Student: What surface of the DUF6970 domain-containing protein from Hymenobacter does this nanobody cover? Here are the sequences, each numbered sequentially along its chain.

Target: MKRTLTLIMLGTLGLNACKKDEVTEDIPGCITQEVEAFTVNSTCKTTGLTTGASVKQYRFQNDLVYVFDEGSCQAGFSLVYNQKCEGIGSLGGFAGSTKINGESFSKAEFMRTIWQN

Starting nanobody: EVQLVESGGGLVQAGDSLRLSCTASGRTFNLYLVAWFRQAPGKEREFVSVIIIHVGITDYADSVRGRFSISADSAKNTVYLQMNSLKPEDTAVYYCAVRLSWGRRGGVKVNNKLHWGQGTQVTVSS

Here is the predicted structure of the unmutated complex.
Amino acid sequence: MKRTLTLIMLGTLGLNACKKDEVTEDIPGCITQEVEAFTVNSTCKTTGLTTGASVKQYRFQNDLVYVFDEGSCQAGFSLVYNQKCEGIGSLGGFAGSTKINGESFSKAEFMRTIWQN
Amino acid sequence: EVQLVESGGGLVQAGDSLRLSCTASGRTFNLYLVAWFRQAPGKEREFVSVIIIHVGITDYADSVRGRFSISADSAKNTVYLQMNSLKPEDTAVYYCAVRLSWGRRGGVKVNNKLHWGQGTQVTVSS
């Protein structure tokens, strides 16, 4: 986020993120290991009309979760892990699933991209 | 080439239980995910249940949630579908479909292709 000028066409800008972030939202080591394994196995790369595989962090049901998305080269399957690296559900795929723990994942707040192919 | 052997189908009465099995045989690969589909006469094939083997994540169609349970014995390349409280509406040919993984452990490659079994008939009479 730019703090000043993205709005010079529209005004001034300040960044809302003046906090120290280097220690507040550390990714669990077990998630880092899962990302490493996922990247080795993931061949779907972002191209013109193809969205590649990715790992993204969300806030959902007052917890941080990690969505391991196969990308559009495949069946569109995403696995969802919690902070303890437990698989808590899947999205898309054959069922076209949209819910985790009985609640629509559309309510999840995107936090950041951990890895993108 | 993978071969899938489905078993456990049959004729039962409403309220009964059945357990279907799907065993994959072949060389140098493991199951990555196993799904069950079913097709009733005159209807399109529909999703029933899926398990993603390495993480144990399961999912179900709403019509079977709470009655059916999917589980795996990955050492035997076999997946089970426990079907409880069967209804006449569950009458169908049940197919297992698999995506495979292969390569060395730790560097597993995942196959994008679904491999289908021949199907097993489940008939539930009222």

Tutor: It covers a largely hydrophobic patch of strands and loops, including the target's Phe77, Leu79 and Phe94, with polar residues nearby. Every structure and outcome here comes from prediction, with no binding measured. Each variant builds on the baseline, the best design so far.

Student: The nanobody's CDR2 has Ile52 against the target's Phe77 and Leu79, Ile57 against Leu79, Gly87 and Gly89, and Asp59 hydrogen-bonded to Ser97. Would Ile52 to Met, Ile57 to Gln and Asp59 to Met be expected to raise or lower binding?

Tutor: Lower it greatly, most likely. No reliable pose emerges. Disturbed packing and a lost hydrogen bond could both contribute.

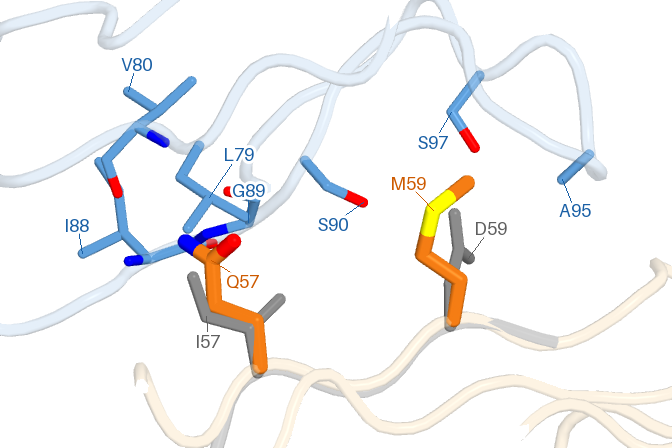
Asp59 to Met and Ile57 to Gln, overlaid on the earlier pose near target Leu79, Gly89 and Ser97, with old side chains gray, new ones orange and target residues blue. Dashes in these pictures mark polar contacts in a single prediction; the text counts only contacts that most of the models share.

Student: In CDR3, Lys109 grazes the target's Asn41 and Asn112 rests on Gln74. Do Lys109 to Tyr and Asn112 to Thr, with Ile52 to Thr, bring stronger predicted binding?

Tutor: No, predicted binding weakens, and the placement is uncertain. Threonine may be too small and polar for Ile52's hydrophobic partners, though the other mutations could matter.

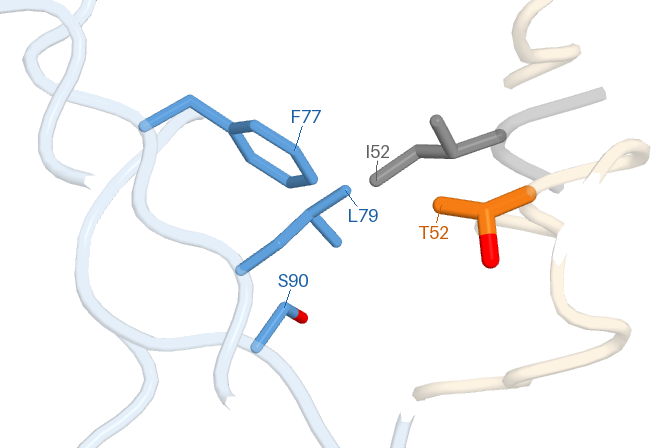
Ile52 to Thr, near target Phe77 and Leu79.

Student: CDR1's Tyr32 brushes the target's Glu70 and Leu79, and CDR3's Val108 makes a backbone hydrogen bond with Asn41. What's the predicted verdict on Tyr32 to Asp, Ile57 to Tyr and Val108 to Ile?

Tutor: Unfavorable: much weaker binding, without a dependable pose. Aspartate might repel Glu70, and tyrosine might crowd the strand bearing Gly89.

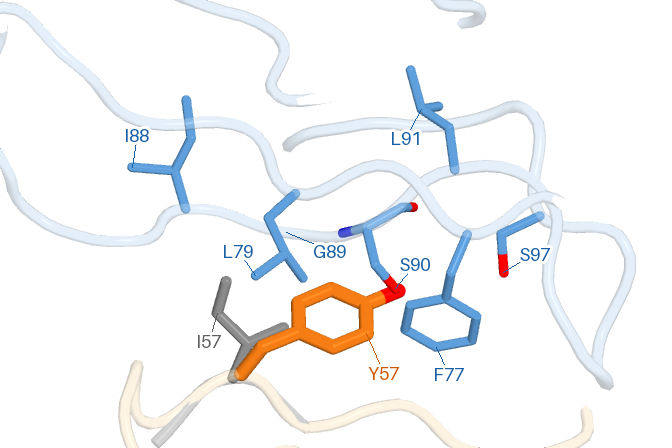
Ile57 to Tyr, overlaid on the earlier pose near target Leu79 and Gly89.

Student: At those same positions beside the target's Glu70 and Phe77, will Tyr32 to Arg and Ile52 to Gly loosen predicted binding?

Tutor: Yes, greatly, and the complex is unresolved. Arginine could in principle pair with Glu70, but glycine removes the whole side chain that covers Phe77 and Leu79.

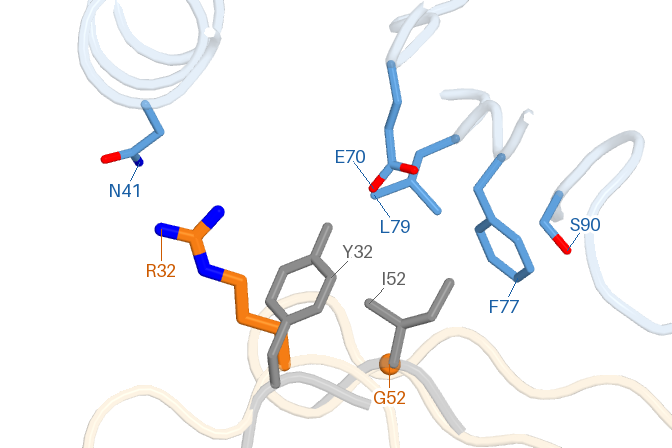
Tyr32 to Arg and Ile52 to Gly, overlaid on the earlier pose near target Glu70, Phe77 and Leu79.

Student: Ile57 lies over the target's Leu79 and two glycines, while CDR3's Gly103 has no steady contact. Is Ile57 to Val with Gly103 to Ser worth pursuing?

Tutor: Yes, it is predicted to bind far better and becomes the baseline. Val57 keeps the same partners, and Ser103 finds none. The nanobody's Val55 gains packing on Leu79, and its Val110 a backbone hydrogen bond to Asn41. Glycines offer little recess for a side chain, so the shorter valine may seat more comfortably.

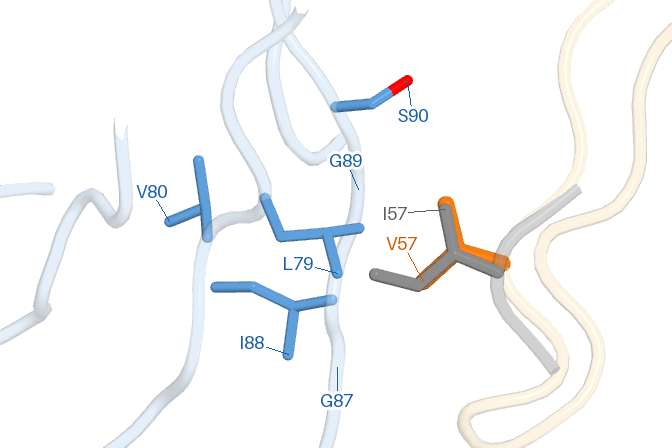
Ile57 to Val, near target Leu79, Gly87 and Gly89.

Student: Tyr32 now rests on the target's Phe77, Val108 bonds to Asn41, and Lys109 skims Val40 and Asn41. Does the nanobody bind better with Tyr32 to Ile, Val108 to Thr and Lys109 to Leu?

Tutor: No, far worse in the prediction. None of the new residues holds a steady contact. Its Val50 picks up Phe77, but Val110 loses the bond to Asn41, suggesting that CDR3 slips from that helix.

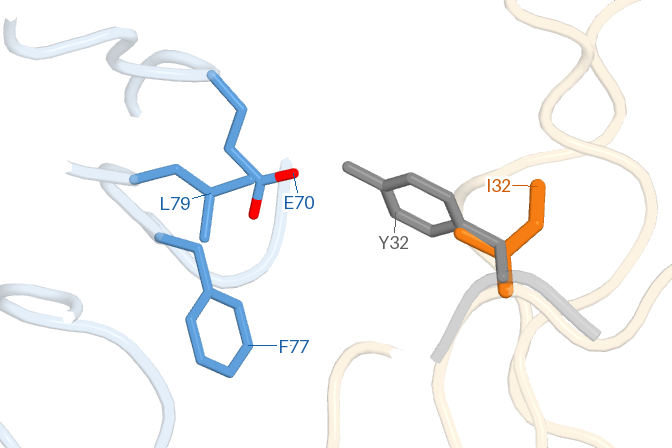
Tyr32 to Ile, near target Glu70, Phe77 and Leu79.

Student: Besides Tyr32 on the target's Phe77, CDR1's Ala35 meets Phe94, and CDR2's Val55 meets Leu79 and Tyr81. Which way should Tyr32 to Leu, Ala35 to Pro and Val55 to Phe move binding?

Tutor: Sharply down, most likely, with no trustworthy pose. Proline could distort the nanobody's strand, and phenylalanine may be too bulky.

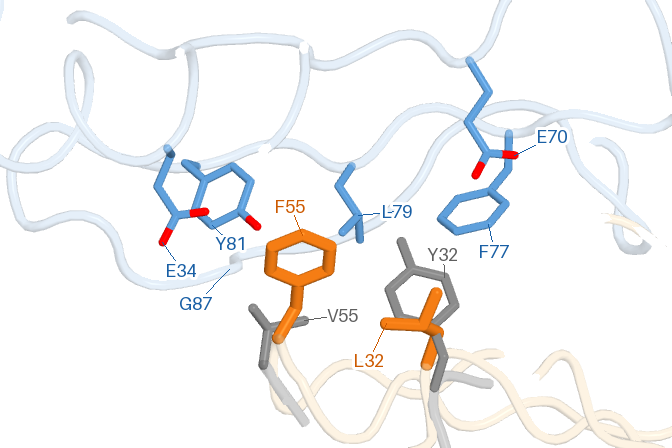
Val55 to Phe and Tyr32 to Leu, overlaid on the earlier pose near target Phe77, Leu79 and Tyr81.

Student: Do Val55 to Leu, over the target's Leu79 and Tyr81, and Val108 to Thr, at the Asn41 bond, strengthen predicted binding?

Tutor: No, it weakens greatly, and no clear pose remains. Both look conservative, but leucine branches differently and threonine adds polarity. Each variant enlarging Val55 or replacing Val108 fares badly, so either could be responsible.

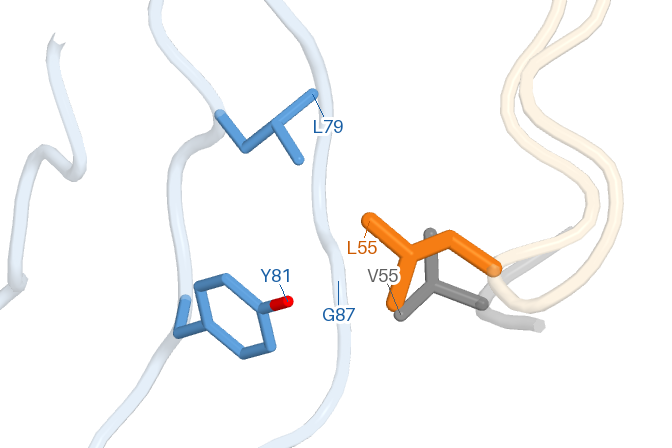
Val55 to Leu, near target Leu79, Tyr81 and Gly87.

Student: CDR3's Arg99 forms a salt bridge with the target's Glu70. What's the computed verdict on Arg99 to Tyr, with Ile52 to Asp beside Phe77 and Leu79?

Tutor: Unfavorable: far weaker binding and no convincing placement. Tyrosine cannot keep the salt bridge, and burying aspartate against hydrophobic residues is probably costly.

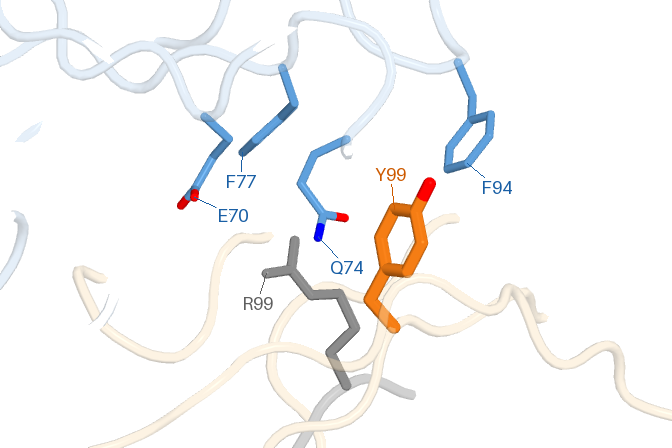
Arg99 to Tyr, near target Glu70, Gln74 and Phe77.

Student: Neither CDR2's Ile53 nor CDR3's Ser103 steadily touches the target. Will it be held less tightly after Ile53 to Val and Ser103 to Gly?

Tutor: No, about equally tightly by prediction, so the baseline stays. Neither gains a contact, and Asn112 loses a hydrogen bond to the target's Thr43. Since Ser103 appears dispensable, Val57 probably explains the earlier gain.

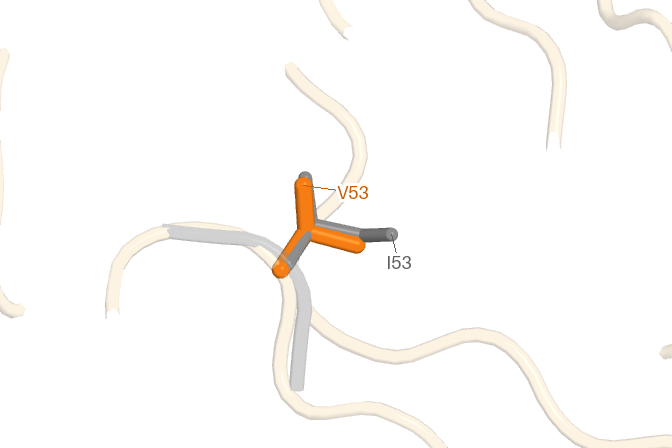
Ile53 to Val, with no target residue close enough to draw.

Student: Tyr32 touches the target's Phe77, CDR2's His54 hydrogen-bonds to Tyr81, and Asn112 contacts Thr43 and Gln74. Is Tyr32 to Trp with His54 to Met and Asn112 to Ser worth pursuing?

Tutor: No, predicted binding is far worse, with the pose in doubt. Tryptophan may crowd the interface, and methionine is a poor substitute for histidine's hydrogen bonding.

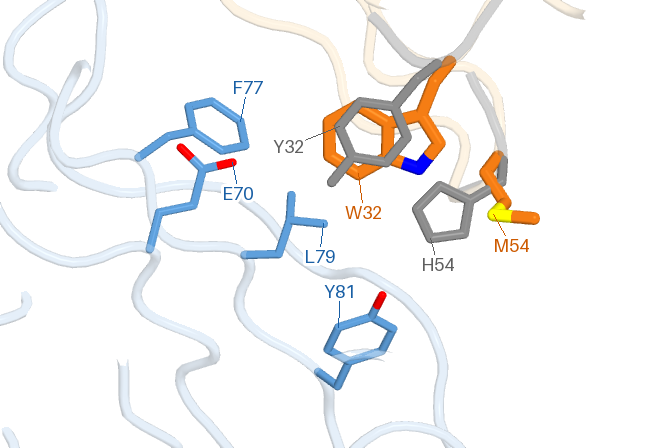
Tyr32 to Trp and His54 to Met, near target Phe77 and Tyr81.

Student: CDR3's Ser101, Arg105 and Gly107 all lack steady target contacts. Does binding improve with Ser101 to Met, Arg105 to Asp and Gly107 to Leu?

Tutor: Yes, it is predicted to be better, and all three join the baseline. Met101 only brushes the target's Phe77 and Leu79, and the other two stay clear. But the unchanged Trp102 now packs against helix residues Glu34 and Phe38 and hydrogen-bonds to Glu34, while Leu33 leaves Phe77 and Asn112 loses its Thr43 bond. The loop probably rearranges, though no single mutation can be credited.

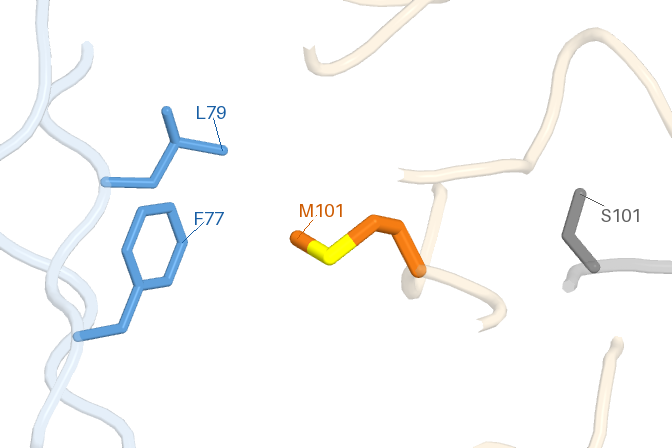
Ser101 to Met near target Phe77 and Leu79, with the old binder overlaid on the new pose.

Student: CDR1's Leu33 now grazes the target's Phe94, and Val57 still covers Leu79, Gly87 and Gly89. Should Leu33 to Arg and Val57 to Ala raise or lower binding?

Tutor: Lower it greatly, most likely. No pose is dependable. Alanine may leave a gap, and arginine brings charge toward an aromatic patch.

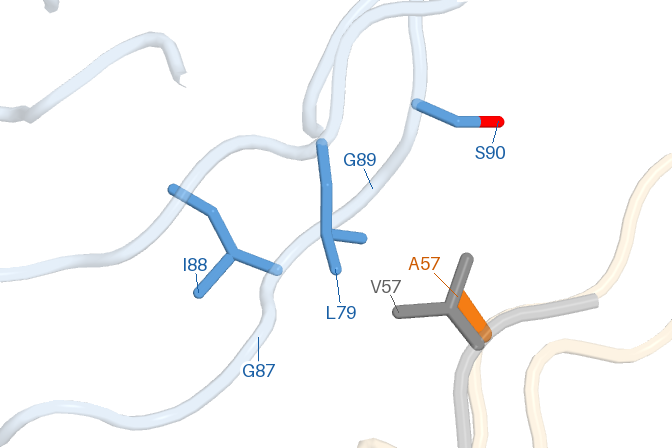
Val57 to Ala, overlaid on the earlier pose near target Leu79, Gly87 and Gly89.

Student: CDR2's Gly56 and CDR3's Asn111 have no steady partners. Do Gly56 to Asn and Asn111 to Asp bring stronger binding?

Tutor: No, predicted binding roughly matches the baseline, which stays. Neither engages the target. Trp102 loses its contacts with Glu34, so those may not be essential.

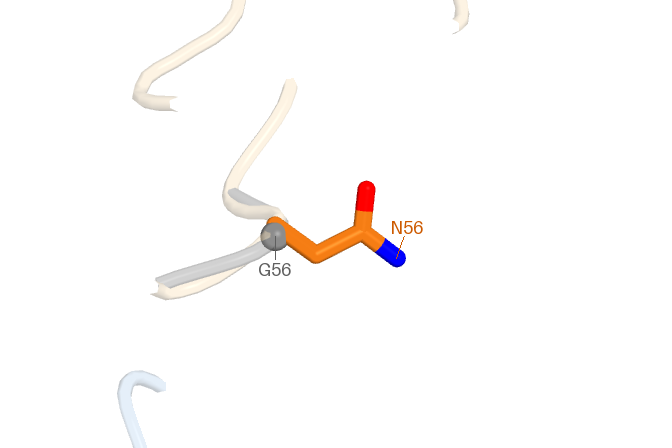
Gly56 to Asn, with no target residue close enough to draw.

Student: CDR3's Leu114 rests on the target's Phe94. What's the predicted verdict on Leu114 to Phe, with Ile52 to Asp at the Phe77 and Leu79 contact?

Tutor: Unfavorable: much weaker binding, with no credible pose. Asp52 is again a suspect, so this says little about Phe114 itself.

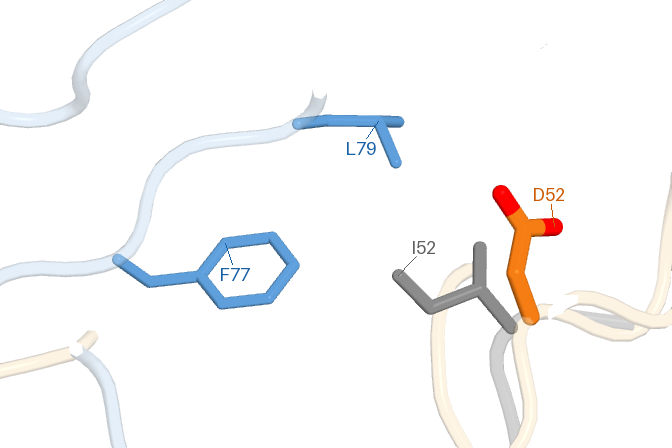
Ile52 to Asp, overlaid on the earlier pose near target Phe77 and Leu79.

Student: CDR1's Thr28, like CDR3's Gly106 and Asn111, makes no steady contact. Will Thr28 to Asn, Gly106 to Thr and Asn111 to Asp loosen the hold?

Tutor: No, it is predicted to be about as tight, and the baseline stands. Thr106 skims the target's Ala37, Leu107 packs against it, and Arg104 reaches Cys30. These extra contacts may be too peripheral to help.

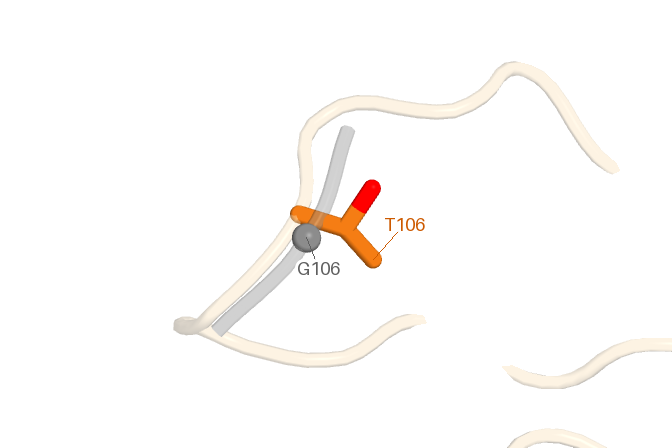
Gly106 to Thr, with no target residue close enough to draw.

Student: Ala35 touches the target's Phe94, Ile52 covers Phe77 and Leu79, and Val110 packs on Asn41 and bonds to it through the backbone. Is Ala35 to Ser with Ile52 to Asn and Val110 to Ile worth pursuing?

Tutor: No, it is predicted to bind far worse, without a settled pose. Two hydrophobic contacts turn polar, which probably costs packing, and the larger Ile110 might contribute.

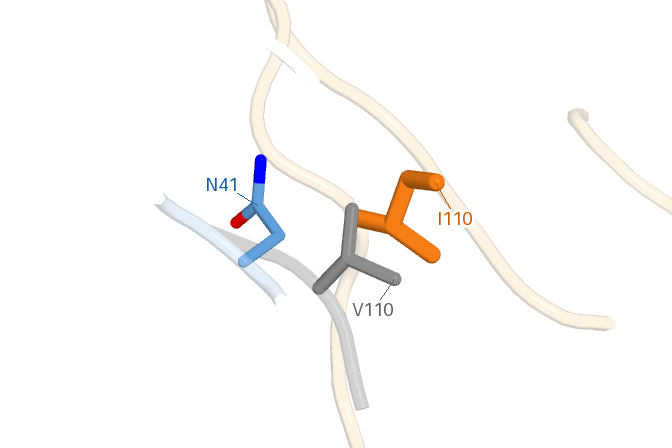
Val110 to Ile, overlaid on the earlier pose near target Asn41.

Student: Which design comes out best?

Tutor: The one carrying Ile57 to Val, Ser101 to Met, Gly103 to Ser, Arg105 to Asp and Gly107 to Leu. It has a confidently modelled interface and far better predicted binding than the start.

Its sequence: EVQLVESGGGLVQAGDSLRLSCTASGRTFNLYLVAWFRQAPGKEREFVSVIIIHVGVTDYADSVRGRFSISADSAKNTVYLQMNSLKPEDTAVYYCAVRLMWSRDGLVKVNNKLHWGQGTQVTVSS

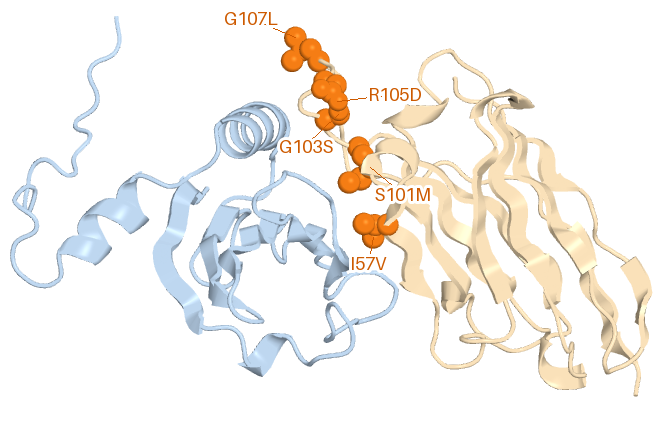
The final complex, with the target pale blue, the nanobody pale orange and side chains that differ from the start as orange spheres.

Student: So what does this target want from a binder?

Tutor: The predictions favor compact hydrophobic side chains on its strands: Ile52 over Phe77 and Leu79, and Val55 and Val57 over Leu79 and the glycines. The nanobody's Ala35, Phe37, Phe47 and Leu114 surround Phe94. Polar anchors pair its Arg99 with Glu70, Asp59 with Ser90 and Ser97, and Val110's backbone with Asn41. At the helix, the large aromatic Trp102 covers Ala37 and Phe38, and Arg104 forms a salt bridge with Glu34.

The predictions disfavor polar residues or glycine at nanobody position 52, extra bulk at 55 or 57, and replacing Tyr32 or Val108. Those mutations always come with others, so each warning is an inference.